Editing a nanobody against the TIR domain of Toll-like receptor 5

Our target was the TIR domain of human Toll-like receptor 5.

Target sequence: YKYDAYLCFSSKDFTWVQNALLKHLDTQYSDQNRFNLCFEERDFVPGENRIANIQDAIWNSRKIVCLVSRHFLRDGWCLEAFSYAQGRCLSDLNSALIMVVVGSLSQYQLMKHQSIRGFVQKQQYLRWPEDLQDVGWFLHKLSQQI

Starting nanobody, numbered sequentially like the target: EVQLLESGGGEVQPGGSLRLSCAASGFTFSQRLMSWYRQAPGKQREWVSTISIYGKAGYAESVKGRFTISRDNAKNTLYLQMSSLRAEDTAVYYCATTDHASVYLTGEEDYDYWGQGTLVTVKP

Predicted structure:
Amino acid sequence: YKYDAYLCFSSKDFTWVQNALLKHLDTQYSDQNRFNLCFEERDFVPGENRIANIQDAIWNSRKIVCLVSRHFLRDGWCLEAFSYAQGRCLSDLNSALIMVVVGSLSQYQLMKHQSIRGFVQKQQYLRWPEDLQDVGWFLHKLSQQI
Amino acid sequence: EVQLLESGGGEVQPGGSLRLSCAASGFTFSQRLMSWYRQAPGKQREWVSTISIYGKAGYAESVKGRFTISRDNAKNTLYLQMSSLRAEDTAVYYCATTDHASVYLTGEEDYDYWGQGTLVTVKP
Repeated sequence: YKYDAYLCFSSKDFTWVQNALLKHLDTQYSDQNRFNLCFEERDFVPGENRIANIQDAIWNSRKIVCLVSRHFLRDGWCLEAFSYAQGRCLSDLNSALIMVVVGSLSQYQLMKHQSIRGFVQKQQYLRWPEDLQDVGWFLHKLSQQI
Repeated sequence: EVQLLESGGGEVQPGGSLRLSCAASGFTFSQRLMSWYRQAPGKQREWVSTISIYGKAGYAESVKGRFTISRDNAKNTLYLQMSSLRAEDTAVYYCATTDHASVYLTGEEDYDYWGQGTLVTVKP
């Protein structure tokens, strides 16, 4: 695989993703970091077909990490990427799709969205901690799943 | 206040080269996607090229292989190196940016800020 993980998130979350994840996980942010990550704002070619870029990212990445926020759930492209990544994972013995819930989203609110409902029903997701003291433990846990 | 000022336009022979510059101020240049558009007389503005905050570049098919977009974040300046110029490249060239981070901007209405433009004329 070209990438350890494709990070799928709404562009409205980009500043948060830079500070919370990329600075700690991505090798291009620091050579002390563990993972060669792929994300739209850096790795997609502007002006090329959006579906093609998403599909290429999913197939060229060992894992797909979807950062499910309120912005993500309102973004048709994010939901479509989630559905496409699920299609890839149906042929795998090990799930390549990692769902991370970000922000104050209840299971009831998550269940309203058909694209993610299967993951939500099975409790197949991580929840980004509200307490900053837990962020180090969460990043370790996420790193183990990648 | 966001300000974008294009320069480097002029007259050139077919097959010639020009380098356009866009001086930017009033925002954090390194955190903004930058694009070039052009408008030929009597036509709609058309997308030419976009460069991401990380330097990934995309091009319209009509200019691919002939134009190179680049940015210098230390100088807050966007560039467009144009080579193998043709008569159909004659246009007013504009730099543009947006408050968005997305690399999928579909038209001029997606851009919040525009320069005044610089004229490029490729002689017949």

Nobody measured binding here; every structure and outcome was a computed prediction.

The first candidate carried Ser52Thr in the binder's CDR2 loop, where serine had only grazed the target's Glu41, Arg42 and Pro46. This variant's predicted engagement with the target remained steady. Threonine, one methyl group larger, rested against Pro46, but two contacts from the CDR3 loop disappeared, perhaps cancelling the gain. The starting nanobody remained the template, our best design so far.

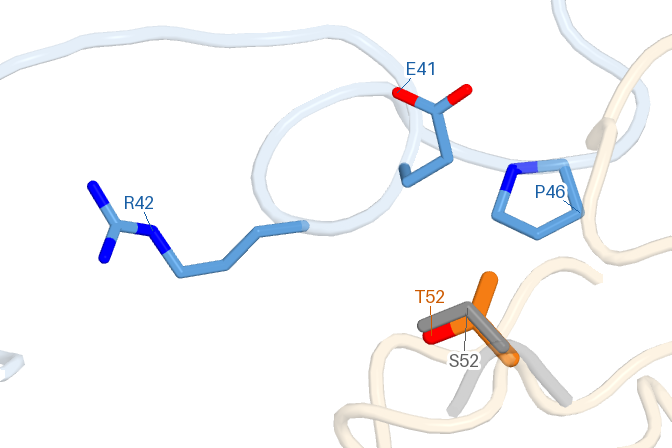
Ser52Thr beside target Glu41, Arg42 and Pro46, with the old side chain gray, the new one orange and target residues blue. Only one of the repeated predictions is pictured each time, with dashes for its possible hydrogen bonds; the discussion ignores those that don't recur across predictions.

Next came Tyr104Ile in CDR3. The tyrosine had lain against target Glu40, Phe44 and Arg50 and hydrogen-bonded to Asn53. Modelled recognition of the target was about equal to the template's. Isoleucine kept only the Arg50 contact, suggesting that the ring and hydroxyl were dispensable, but the edit was not kept.

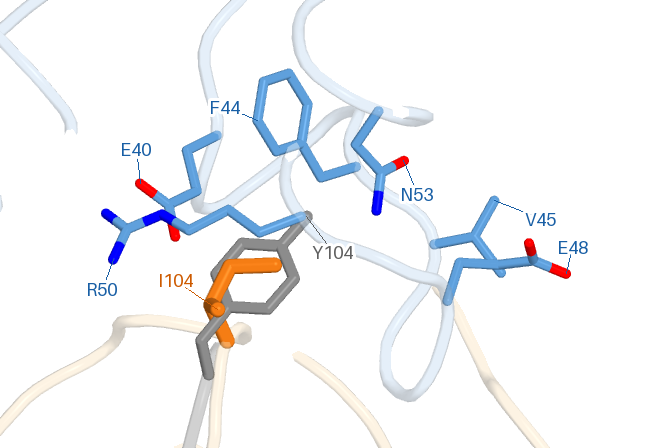
Tyr104Ile near target Glu40, Phe44, Arg50 and Asn53.

The third candidate combined Ser52Thr with Ala101Tyr and Gly107Asp in CDR3. Binder Ser52 had brushed target Pro46, Ala101 had touched target Phe14, and Gly107 had no steady partner. Versus the template, it was predicted to bind better, and all three edits were carried forward. Thr52 settled against Pro46, Tyr101 reached target Phe14 and Glu41, and Asp107 stayed unengaged. The new aromatic ring was a plausible contributor, though it was never tested alone.

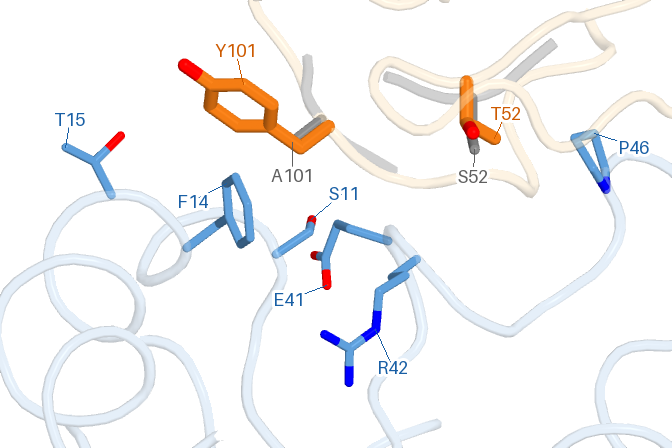
Ala101Tyr and Ser52Thr near target Phe14, Glu41 and Pro46.

Tyr101Arg and Val103Ala then replaced that ring and a valine that touched target Glu40 and Pro46. Engagement likely stayed level in the model, so the template stood. Arg101 still met target Phe14, and Ala103 formed a backbone hydrogen bond with target Gly47, while binder Ile53 and Tyr54 left Phe14. Gains and losses may have balanced.

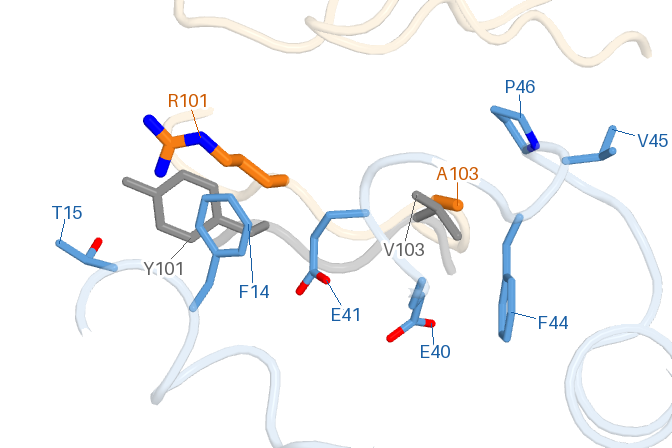
Val103Ala and Tyr101Arg near target Phe14, Glu40 and Pro46.

Ser102Gly removed a CDR3 side chain that hydrogen-bonded to target Glu40. Predicted recognition improved over the template, and this candidate took its place. Glycine hardly touched the target, but its neighbor Val103 gained contact with target Glu41. A more flexible backbone may have let this version of the loop settle more comfortably, outweighing the missing bond.

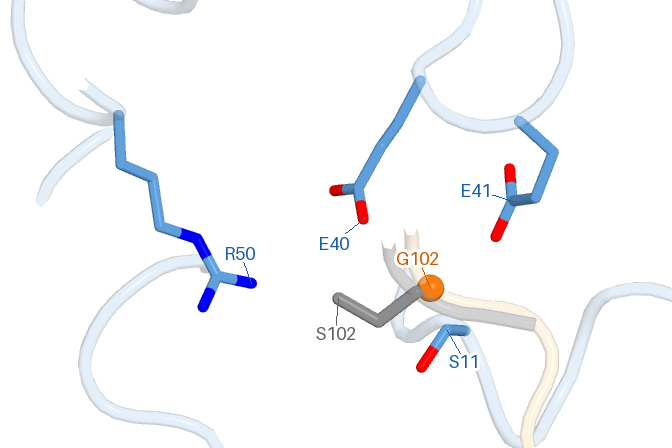
Ser102Gly near target Ser11, Glu40 and Glu41.

The next candidate carried Thr28Asp in CDR1, with His100Gly and Tyr101Val. Of the old residues, only Tyr101 had a steady partner, target Phe14. Versus the template, computed binding was worse. Val101 touched target Glu41 instead, binder Ile53 also left Phe14, and Val103 lost its backbone hydrogen bond to target Glu40. Uncovering Phe14 may have mattered, but the three edits could not be separated.

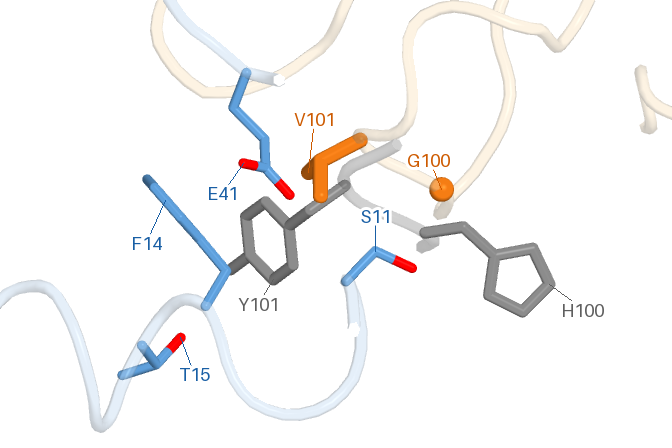
Tyr101Val and His100Gly near target Phe14 and Glu41.

Ala57Tyr enlarged a CDR2 residue that just skimmed target Val45 and Pro46. The variant's predicted engagement faded. Tyrosine made no firmer contact, while binder Lys56 shifted from target Val45 to Arg42 and binder Val103 left target Glu41. The ring apparently disturbed other residues without contributing anything itself.

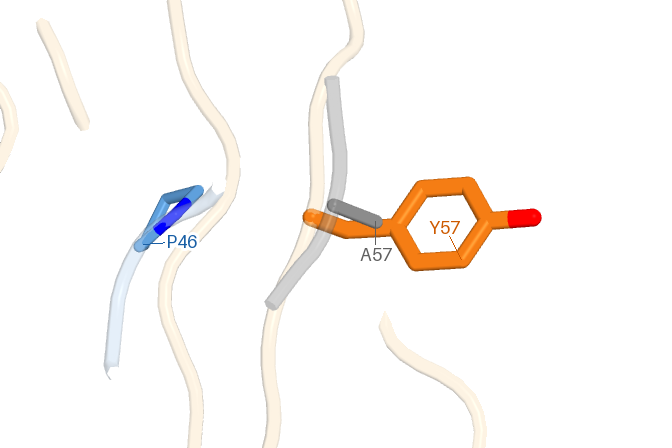
Ala57Tyr near target Pro46.

Thr28Asp was then paired with Gly102Ser. The threonine had no stable contact, and the glycine lightly brushed target Ser11, Glu40 and Glu41. Modelled recognition was far poorer than in the template. Serine did not recover its bond to Glu40, and binder Tyr54 lost target Phe39 and Glu41, although binder Tyr101 gained a hold on Glu41. Reversing a helpful edit probably cost something, but the aspartate's share was unknown.

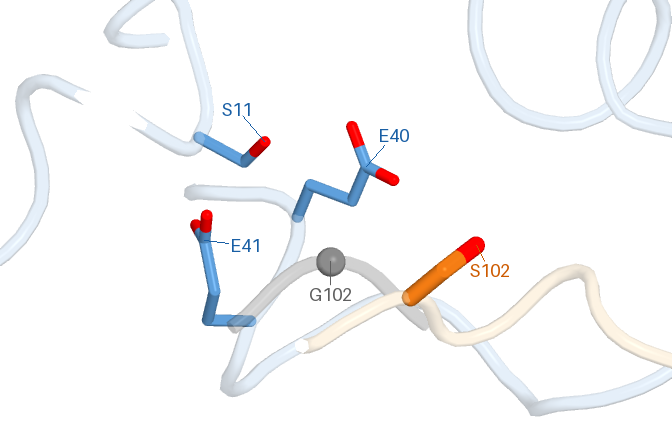
Gly102Ser near target Ser11, Glu40 and Glu41.

Thr52Ile, Tyr54Ile and Tyr59Met arrived together in CDR2. Thr52 had rested on target Pro46, which Tyr59 only grazed. Tyr54 had sat among target Phe14, Phe39, Glu41 and Arg42, hydrogen-bonding to Gln18 and Tyr29. Versus the template, this candidate was predicted to bind far worse, and it could not be placed reliably. Isoleucine offered neither the ring nor the hydroxyl of Tyr54, making that edit the natural but unproven suspect.

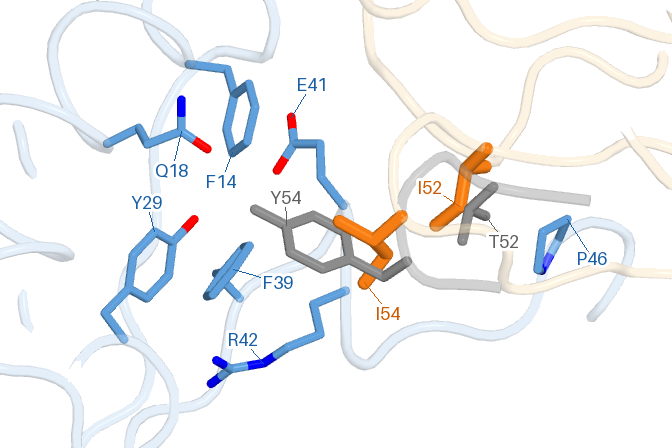
Tyr54Ile and Thr52Ile near target Phe14, Gln18, Tyr29 and Pro46.

Thr52Asn and Tyr101Ala replaced the threonine against target Pro46 and the tyrosine against target Phe14. This variant's predicted engagement weakened. Asn52 traded Pro46 for hydrogen bonds to the backbone of target Glu41 and Arg42. Ala101 still touched Phe14, but binder Ile53 and Tyr54 no longer did, and binder Val103 lost its backbone bond to target Glu40. The new polar contacts apparently did not repay these losses, though neither edit could be singled out.

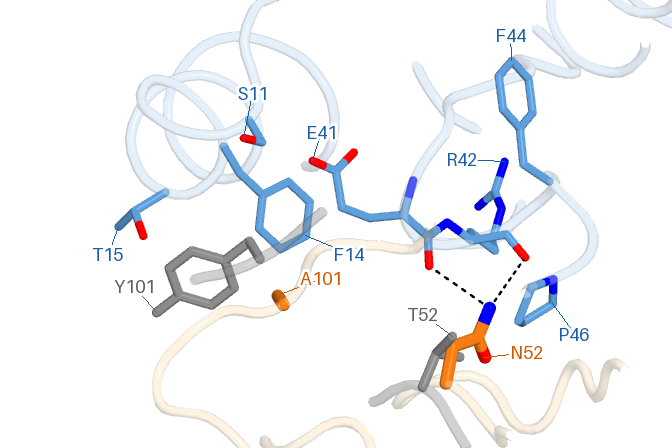
Tyr101Ala and Thr52Asn near target Phe14, Glu41, Arg42 and Pro46.

Lys56Trp changed a CDR2 lysine that lay along target Asp43 and Val45. Predicted recognition fell far below the template's, and no trustworthy arrangement of the complex emerged. A flexible, positive side chain presumably suited this spot beside an aspartate better than a broad, rigid ring system did.

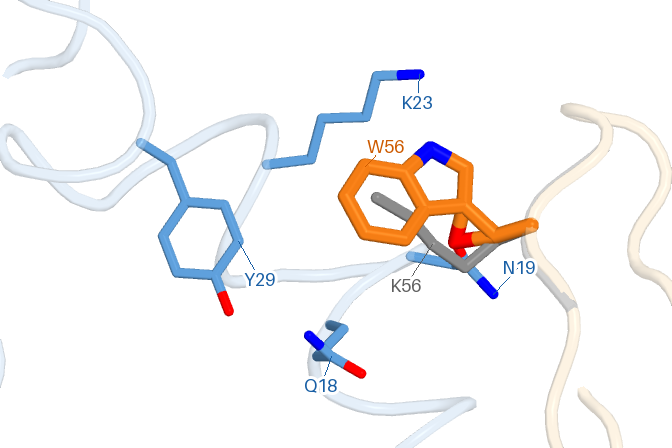
Lys56Trp, with the old binder laid onto the new pose and target Gln18, Asn19, Lys23 and Tyr29 drawn.

Arg32Tyr altered a CDR1 residue with no lasting target contact. Versus the template, it was expected to bind about equally well, and it was set aside. Tyrosine found no partner either, as one might expect outside the interface, although two contacts elsewhere dropped away.

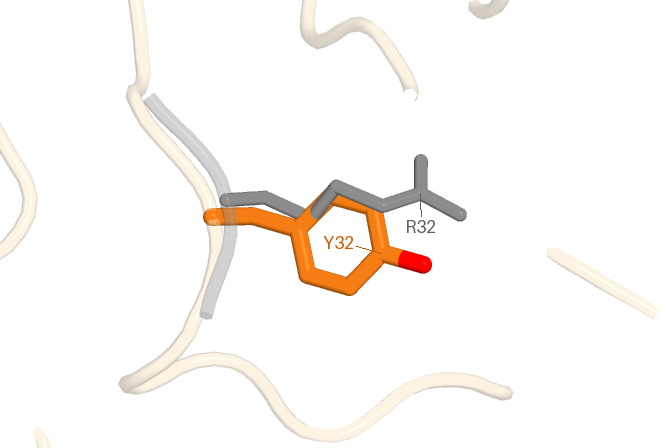
Arg32Tyr, with no target residue close enough to draw.

Val103Ala now appeared alone. The valine had touched target Glu40, Glu41, Phe44 and Pro46, with its backbone hydrogen-bonded to Glu40. Computed engagement held steady, and the template was unchanged. Alanine gave up Glu41 and Pro46 but kept that bond and added another to the backbone of target Gly47. The main chain seemed to do much of the work here.

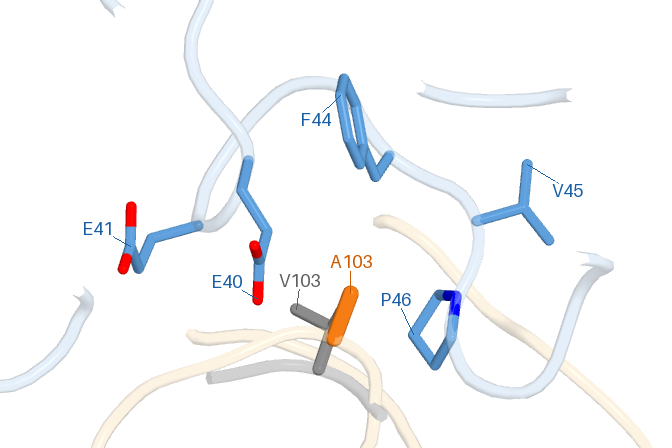
Val103Ala near target Glu40, Phe44 and Pro46.

Ala57Asp put a charge where alanine had skimmed target Val45 and Pro46. Predicted recognition roughly matched the template's, so alanine stayed. Aspartate remained at the margin, and binder Lys56 kept Val45. Set beside the earlier tyrosine, this suggested that bulk mattered more here than charge.

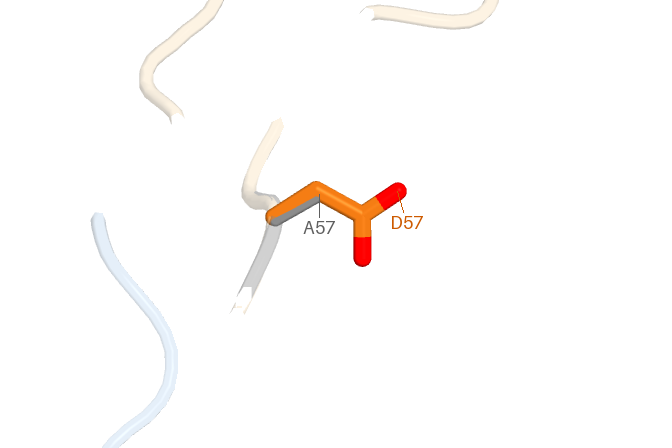
Ala57Asp, with no target residue within drawing range.

Lys56Met, Val103Lys and Tyr104Trp changed three contacting residues at once. Their respective target partners had included Asp43 and Val45, Phe44 and Pro46, and Arg50 and Asn53. Versus the template, modelled binding was far worse, with no dependable pose to inspect. Removing the charge beside Asp43 or crowding the CDR3 contacts could each have contributed.

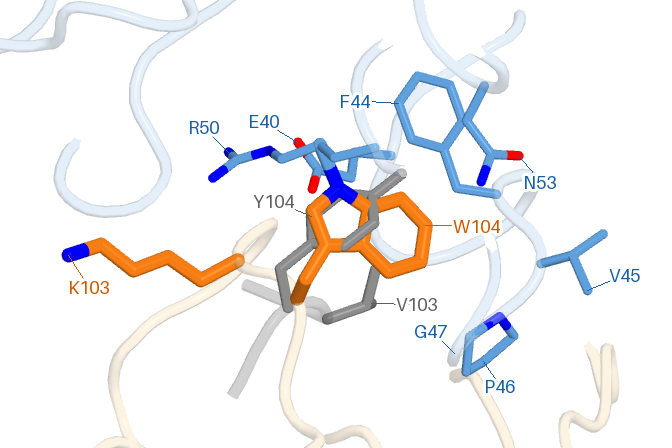
Tyr104Trp and Val103Lys near target Glu40, Phe44, Pro46 and Arg50.

Thr50Asp came with Ala57Tyr in CDR2. The threonine had pressed against target Pro46, which the alanine scarcely reached. Predicted engagement dropped steeply, and the binder's placement became uncertain. Ala57Tyr had already been unfavorable alone, and putting a charge against proline's nonpolar ring may have added to the cost.

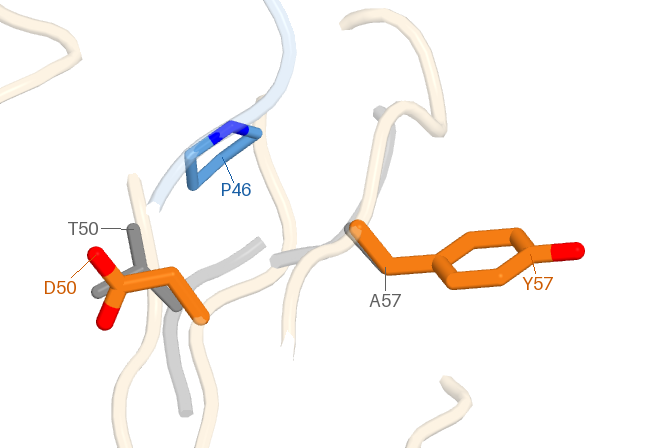
Thr50Asp and Ala57Tyr near target Pro46.

His100Gly and Tyr101Ala trimmed a histidine without a steady partner and the tyrosine on target Phe14. Computed recognition was poorer than in the template. Ala101 touched target Ser11 instead, and binder Val103 lost both target Pro46 and its backbone bond to target Glu40. That bond had vanished in every candidate that shrank Tyr101 to alanine or valine, hinting that a large residue braced the loop.

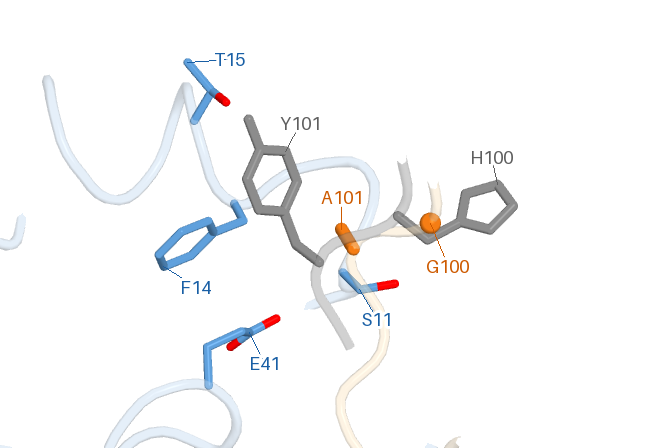
Tyr101Ala and His100Gly near target Ser11 and Phe14.

Tyr54Phe and Tyr101Arg removed, respectively, the hydroxyl bonded to target Gln18 and Tyr29 and a ring resting on target Phe14. Versus the template, the pair was predicted to bind worse. Phe54 kept its packing but lost both hydrogen bonds, Arg101 touched target Ser11 and Phe14, and binder Tyr104 left target Phe44 and Asn53. Since Arg101 had been tolerated in another pairing, the missing hydroxyl was the likelier cause.

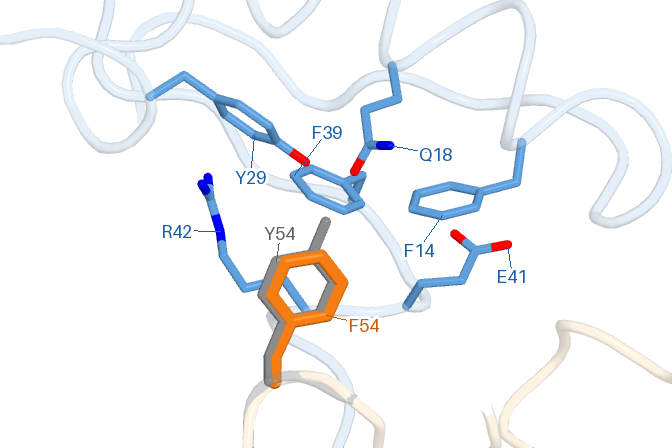
Tyr54Phe among target Phe14, Gln18, Tyr29 and Phe39.

His100Gly was also combined with Gly102Ser. The histidine had no regular contact, and the glycine only brushed target Ser11, Glu40 and Glu41. Predicted engagement intensified, and this candidate became the template. Ser102 hydrogen-bonded to Glu40 again, binder Val103 gained a backbone bond to target Gly47, and binder Lys56 and Lys64 reached target Pro46 and Glu48. Perhaps the loop benefited from one glycine in this stretch, and having it at 100 left serine free to bond.

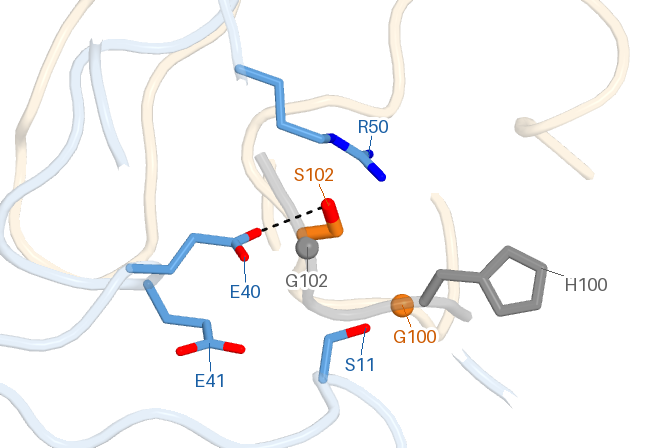
Gly102Ser and His100Gly near target Ser11, Glu40, Glu41 and Arg50.

That candidate was the best overall, with a confidently modelled interface and far better predicted binding than the start. It differed by Ser52Thr, His100Gly, Ala101Tyr and Gly107Asp.

Final sequence: EVQLLESGGGEVQPGGSLRLSCAASGFTFSQRLMSWYRQAPGKQREWVSTITIYGKAGYAESVKGRFTISRDNAKNTLYLQMSSLRAEDTAVYYCATTDGYSVYLTDEEDYDYWGQGTLVTVKP

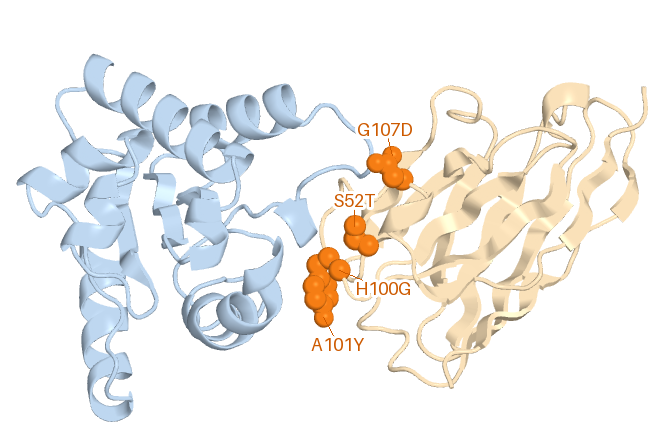
The final complex, with the target pale blue, the binder pale orange and side chains that differ from the start as orange spheres.

So what did this target want? In CDR2, the predictions favored tyrosine at 54, with its ring against target Phe14 and Phe39 and its hydroxyl reaching Gln18 and Tyr29. They favored small, uncharged threonines at binder positions 50 and 52, joining framework Trp47 around target Pro46, and lysine at 56 beside target Asp43.

In CDR3, they favored a large residue such as tyrosine at 101 over target Phe14, and glycine at 100 together with serine at 102 for target Glu40. Valine or alanine served at 103, where the backbone made the hydrogen bonds, and 104 accepted tyrosine or isoleucine. They argued against bulky rings at binder positions 56 and 57 and, less certainly because edits came together, against charges at 50 or 103 and small residues at 101. Nor was one attractive contact enough: the salt bridge from binder Lys64 to target Glu48 appeared in candidates predicted to be better, equal and worse.